Redesigning a minibinder against an HDOD domain-containing protein

The target is an HDOD domain-containing protein from Planctomycetota.

Target sequence: MAVSSIFRQPRKPKILRSELNQFIIMLRASDVSLIQFGQAIAKHPVVLKQILRTANSSLTGSAVEITEASHAVLFLGTNRVIFLLNTLPPEIIEEDLLSDGDSVVKKT

Starting binder sequence: SKMLEEFAKAFASFLKLMIKRGASEDKAISILQKIQKNQTENQPEAEKKKIKKIFEYFADKIREIYNQ

Co-folded model of the target and the binder:
Amino acid sequence: MAVSSIFRQPRKPKILRSELNQFIIMLRASDVSLIQFGQAIAKHPVVLKQILRTANSSLTGSAVEITEASHAVLFLGTNRVIFLLNTLPPEIIEEDLLSDGDSVVKKT
Amino acid sequence: SKMLEEFAKAFASFLKLMIKRGASEDKAISILQKIQKNQTENQPEAEKKKIKKIFEYFADKIREIYNQ
């Protein structure tokens, strides 16, 4: 029944360590696209929520709420976002498993 | 440069939202100034000067839009 499914929540998406590192590399690039970063980070709702919460805690006033990741990164600056990514709670980070030797190639 | 172009795209999108939500010109300038402070934090002096010039341009654009 629907009531029992409410108490059994699905696992929250975690972010892989390697994905987190790639986001940090992206933010350090001199030609970073804030819109492309925002689209990519939106696939990680727990991390996105933390970024949005941080931006809005510094931007008081209910008339302007930041709801998009690109706006949050613009507001905070890439250095503050990198710091946030480096201080995420460890329980939302999943360590990459060693592959069977198949994933050292560059991604497209 | 590409960095300026990507920054301007994100800022134009944010400014459009601020206007839609009824933010005053003074509020929009205040938010821009906070962005400038955050973007220049821990930057070399030469980079701070470059960023300051960019932000003066954006401030002028805000004033133009609000005075239409």

Every structure and binding outcome here was predicted by computer, and none was measured.

The first design changed lysine 27 to glutamate and isoleucine 35 to threonine, both in the binder's second helix, and was predicted to engage the target more tightly than the starting binder. Lys27 had only grazed the target, and glutamate made no lasting contact. The smaller, more polar Thr35 still lay against the target's Leu74 and Phe75. The contacts did not explain the gain, but this pair became the baseline, the best design so far.

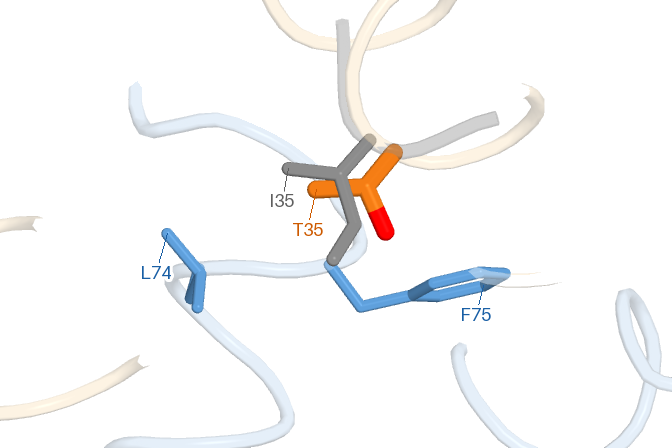
Isoleucine 35 to threonine beside the target's Leu74 and Phe75, with the old side chain gray, the new one orange and target residues blue. These views use one predicted model apiece and draw its polar contacts as dashes; the description keeps to bonds found in a majority of the models.

Next came leucine 17 to lysine in the first helix and glutamate 41 to tryptophan in the loop after the second: probably tighter than the baseline. Leu17 had rested on the target's His71, whereas lysine hydrogen-bonded to Thr67 and formed a salt bridge with Glu68. Trp41 traded a salt bridge with the target's Arg80 for packing against Asn79 and Arg80, and the backbone of the binder's Asn42 gained a hydrogen bond to Asn79. Both substitutions were carried forward.

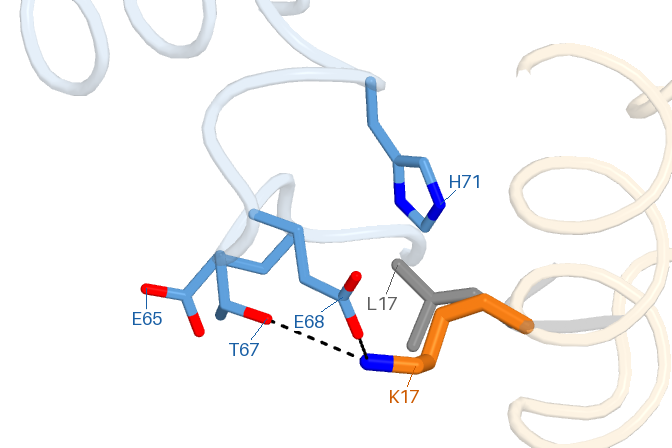
Leucine 17 to lysine, with the target's Glu65, Thr67, Glu68 and His71.

With serine 13 changed to leucine and lysine 34 to serine, predicted affinity fell sharply. Ser13, in the first helix, had hydrogen-bonded to the target's His71, which leucine cannot do with its side chain. Ser34, in the second, still touched the target's Phe75. The first helix also lost contact with the target's Ser33 and Leu34, perhaps displaced by the bulkier leucine.

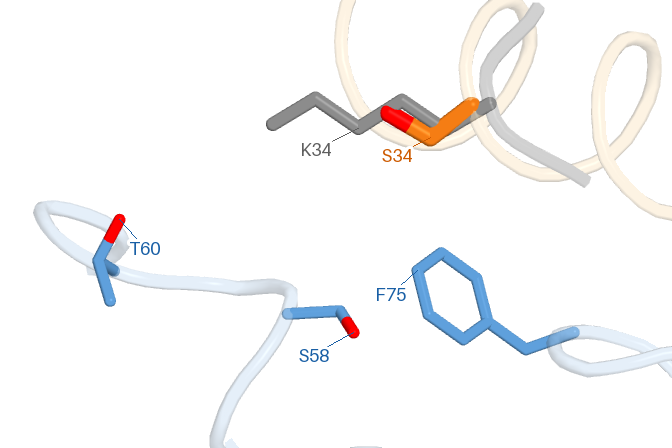
Lysine 34 to serine, with the target's Ser58, Thr60 and Phe75.

The design bearing isoleucine 31 to valine and tryptophan 41 back to glutamate was predicted to bind less tightly than the baseline. In the second helix, the shorter valine reached the target's Val64 and Phe75 but no longer Leu59. Glu41 recovered its salt bridge with Arg80, while the loop lost its hold on the target's Asn79. Either loss could have mattered.

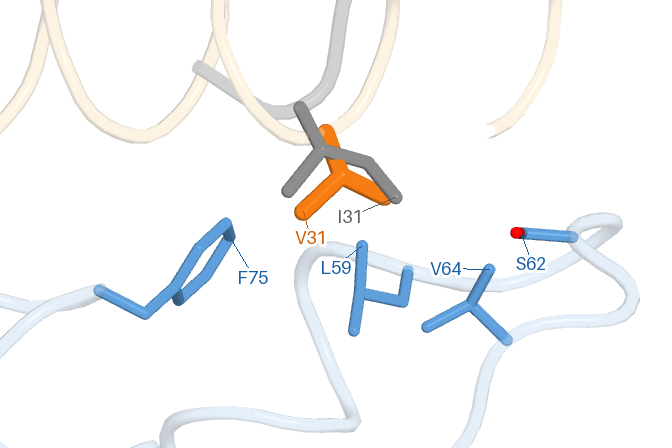
Isoleucine 31 to valine, with the target's Leu59, Ser62, Val64 and Phe75.

Alanine 10 to glutamate, in the first helix, came out as probably looser than the baseline. Alanine had nestled against the target's Leu34 and Leu74. Glutamate left Leu74, reached Ile35 and hydrogen-bonded to Ser70, but placing a charge among leucines likely cost more than that bond repaid.

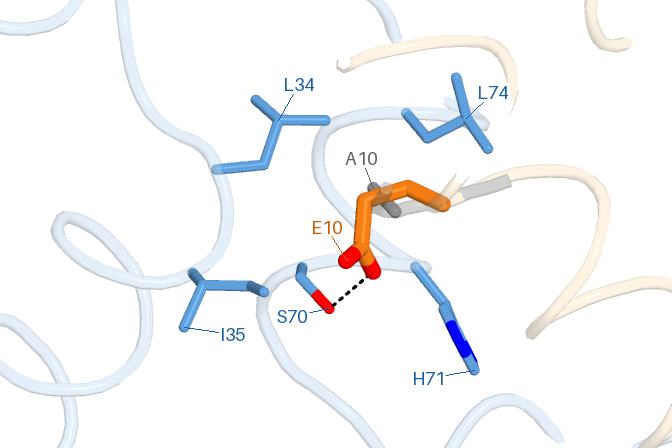
Alanine 10 to glutamate, with the target's Leu34, Ile35, Ser70, His71 and Leu74.

Under phenylalanine 14 to leucine and lysine 34 to isoleucine, computed affinity went down. The ring of Phe14, in the first helix, had spanned the target's Ile66, His71 and Phe75, and leucine kept only His71. Ile34 touched Phe75 just as lysine had, so the missing ring was the likelier cause.

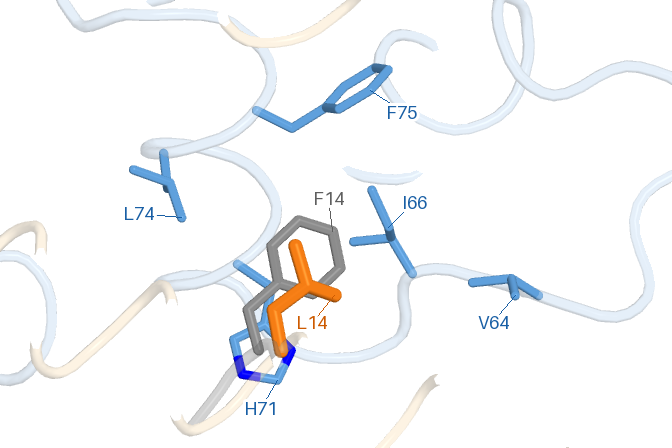
Phenylalanine 14 to leucine, with the target's Val64, Ile66, His71, Leu74 and Phe75.

The binder carrying serine 13 to threonine and glutamine 39 to leucine was modelled as binding far less tightly than the baseline. Threonine preserved the hydrogen bond to the target's His71, though the neighboring Phe14 lost its backbone bond there. Gln39, in the second helix, had hydrogen-bonded to the backbone of the target's Leu74 and lain against Gly77. Leucine only brushed them, plausibly leaving that backbone without a polar partner.

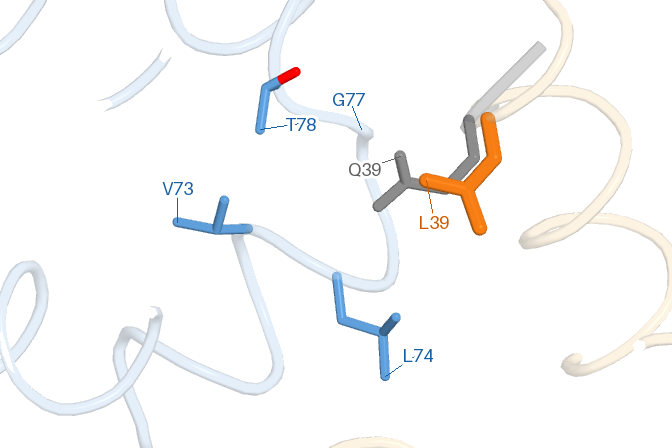
Glutamine 39 to leucine, with the target's Val73, Leu74, Gly77 and Thr78.

For phenylalanine 7 to tyrosine, in the first helix, the prediction was tighter binding than the baseline. Both rings sat against the target's Leu34 and Leu74, and the binder's Lys17 lost its salt bridge with Glu68. The added hydroxyl made no evident bond to the target, leaving the gain unexplained. Tyr7 joined the baseline.

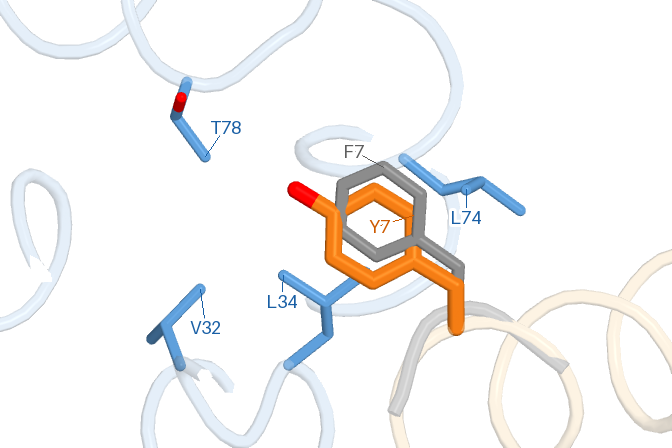
Phenylalanine 7 to tyrosine, with the target's Val32, Leu34, Leu74 and Thr78.

When asparagine 42 was changed to serine, predicted affinity dropped steeply. This loop residue lost its backbone hydrogen bond to the target's Asn79, and contacts with the target's Val32, Leu34 and Gly77 slipped elsewhere. Serine has the same backbone atoms, so the asparagine side chain may have helped hold the loop in shape.

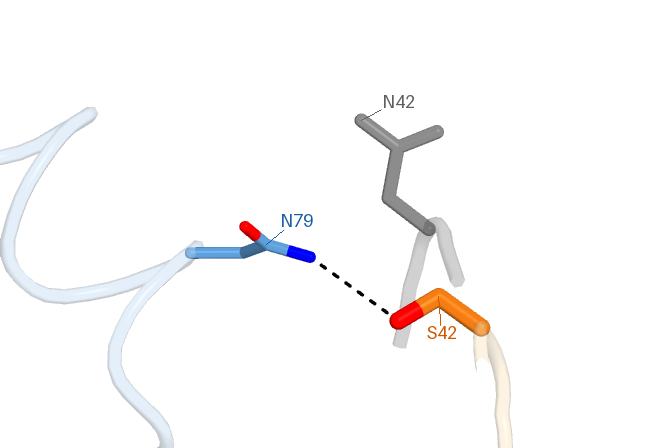
Asparagine 42 to serine, with the target's Asn79.

The design with glutamate 6 to histidine and isoleucine 31 to glycine was expected to engage the target far more weakly than the baseline. Glu6, in the first helix, had touched the target's Val32 and hydrogen-bonded to Ser33, while Ile31 had covered Leu59, Val64 and Phe75. Glycine offers no side chain and tends to destabilize helices, but this binder could not be placed reliably, so its new contacts were unknown.

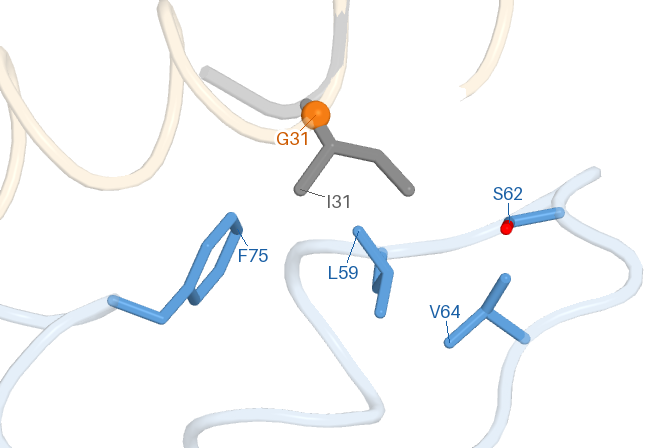
Isoleucine 31 to glycine, laid onto the earlier design's pose, with the target's Leu59, Ser62, Val64 and Phe75.

Lysine 2 to arginine was probably indistinguishable from the baseline in predicted binding. At the start of the first helix, either long, positive side chain lay against the target's Asp31, which suggested they were interchangeable. Lysine stayed.

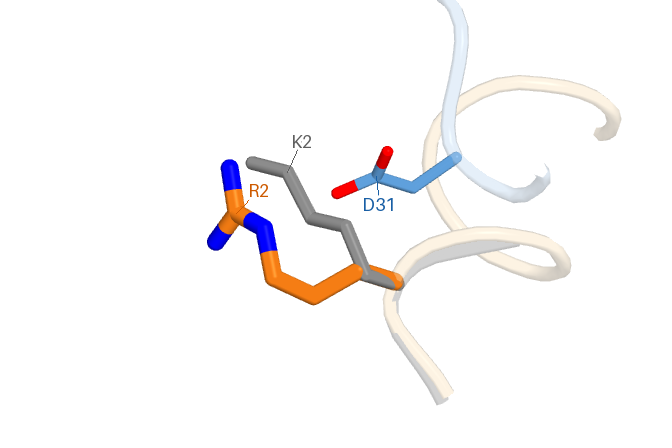
Lysine 2 to arginine, with the target's Asp31.

Under methionine 3 to phenylalanine and glutamine 43 to methionine, modelled affinity went far down. Met3, in the first helix, had skimmed the target's Ser30, and Gln43, in the loop, had skimmed Thr78 and Asn79. Neither replacement kept a stable contact. The binder's Trp41 and Asn42 also let go of Asn79, so the damage may have come indirectly through the loop.

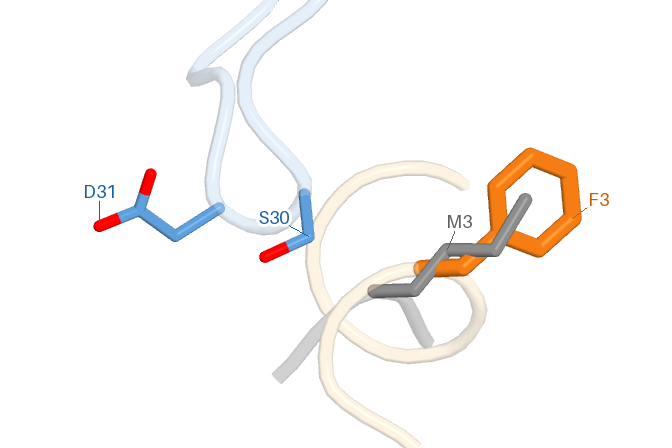
Methionine 3 to phenylalanine, with the target's Ser30 and Asp31.

The binder bearing phenylalanine 14 to glutamine was predicted to hold the target less tightly than the baseline. Like leucine before it, glutamine kept the target's His71 but lost Ile66 and Phe75. With no second substitution involved, this strengthened the case for a broad, nonpolar ring here.

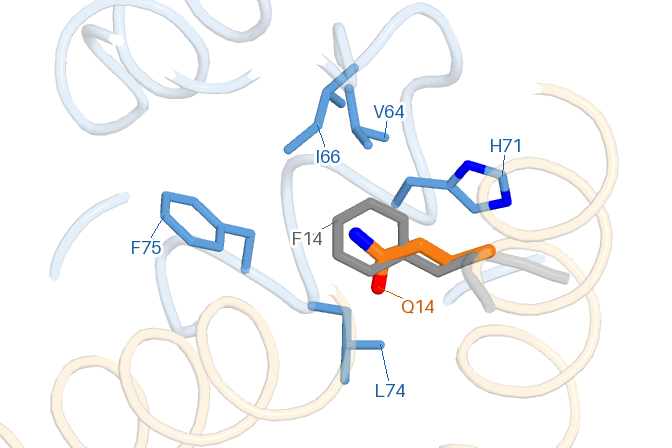
Phenylalanine 14 to glutamine, with the target's Val64, Ile66, His71, Leu74 and Phe75.

Glutamate 6 to glutamine with lysine 34 to proline was computed to be much looser than the baseline. Gln6 reproduced glutamate's contacts with the target's Val32 and Ser33, and Pro34 still touched Phe75. However, the binder's Ile31 lost the target's Leu59 and Val64. Proline breaks a helix's backbone hydrogen bonding and may have distorted this stretch.

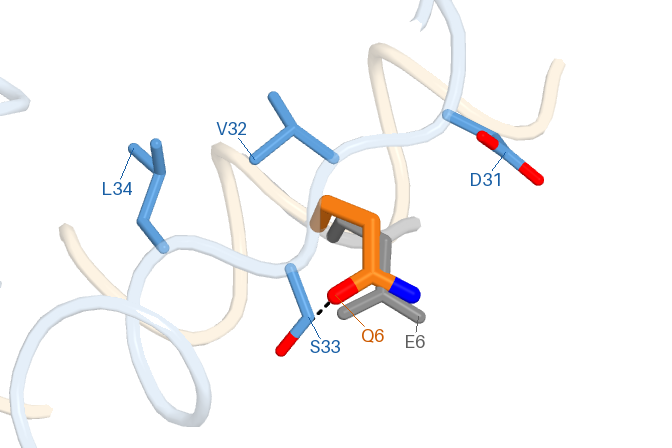
Glutamate 6 to glutamine, with the target's Asp31, Val32, Ser33 and Leu34.

With glutamate 47 changed to glutamine, predicted affinity held steady. This third-helix position only grazed the target's Ser30 in either form, so its charge seemed to matter little. The baseline kept glutamate.

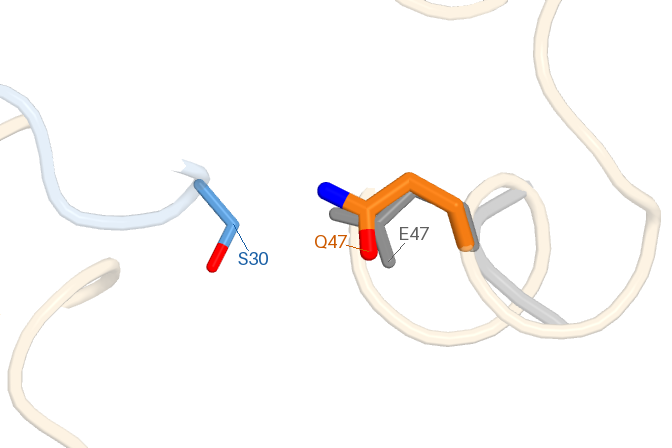
Glutamate 47 to glutamine, with the target's Ser30.

The design bearing asparagine 38 to leucine was predicted to bind far less tightly than the baseline. Asn38, in the second helix, had hydrogen-bonded to the backbone of the target's Phe75 and touched Leu76. Leucine leaned on Phe75 and Arg80 without that bond, while the binder's Thr35 lost Leu74 and Trp41 lost Asn79. The polar amide had apparently anchored the surrounding contacts too.

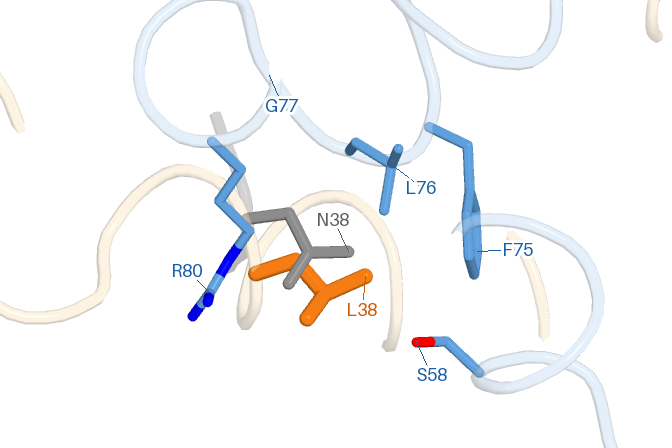
Asparagine 38 to leucine, with the target's Ser58, Phe75, Leu76, Gly77 and Arg80.

The best design overall carried Tyr7, Lys17, Glu27, Thr35 and Trp41. It was predicted to bind far better than the starting binder, with a confidently modelled interface.

Final binder sequence: SKMLEEYAKAFASFLKKMIKRGASEDEAISILQKTQKNQTWNQPEAEKKKIKKIFEYFADKIREIYNQ

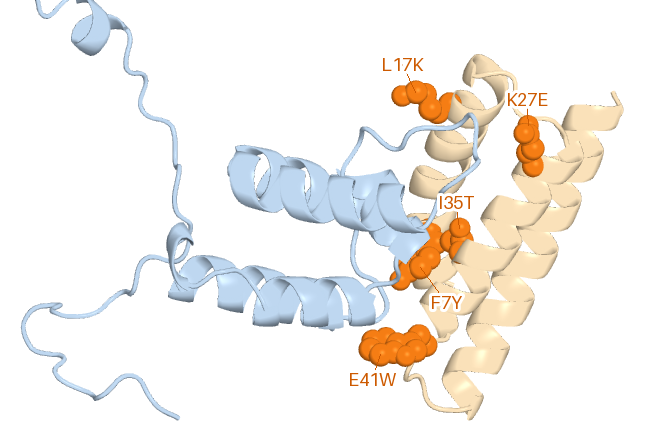
The final complex, with the target pale blue, the binder pale orange and side chains that differ from the start as orange spheres.

For this target, the predictions favor a close nonpolar fit bordered by hydrogen bonds. On the binder, that means tyrosine at 7 and a small alanine at 10 against the target's Leu34 and Leu74, and phenylalanine at 14 across Ile66, His71 and Phe75. Isoleucine at 31 and threonine at 35 also meet Phe75, though neither was tested alone.

The favored polar anchors are the binder's Asn38 and, less directly shown, Gln39, both bonding to the target's backbone. Ser13 and Lys17 supply bonds to the target's His71 and Thr67, while binder loop residues Trp41 and Asn42 hold Asn79. The predictions argue against charge at 10, losing the ring at 14, leucine in place of the polar anchors and disturbing the loop. Glycine and proline in the second helix also look risky, while conservative substitutions at 2 and 47 appear harmless.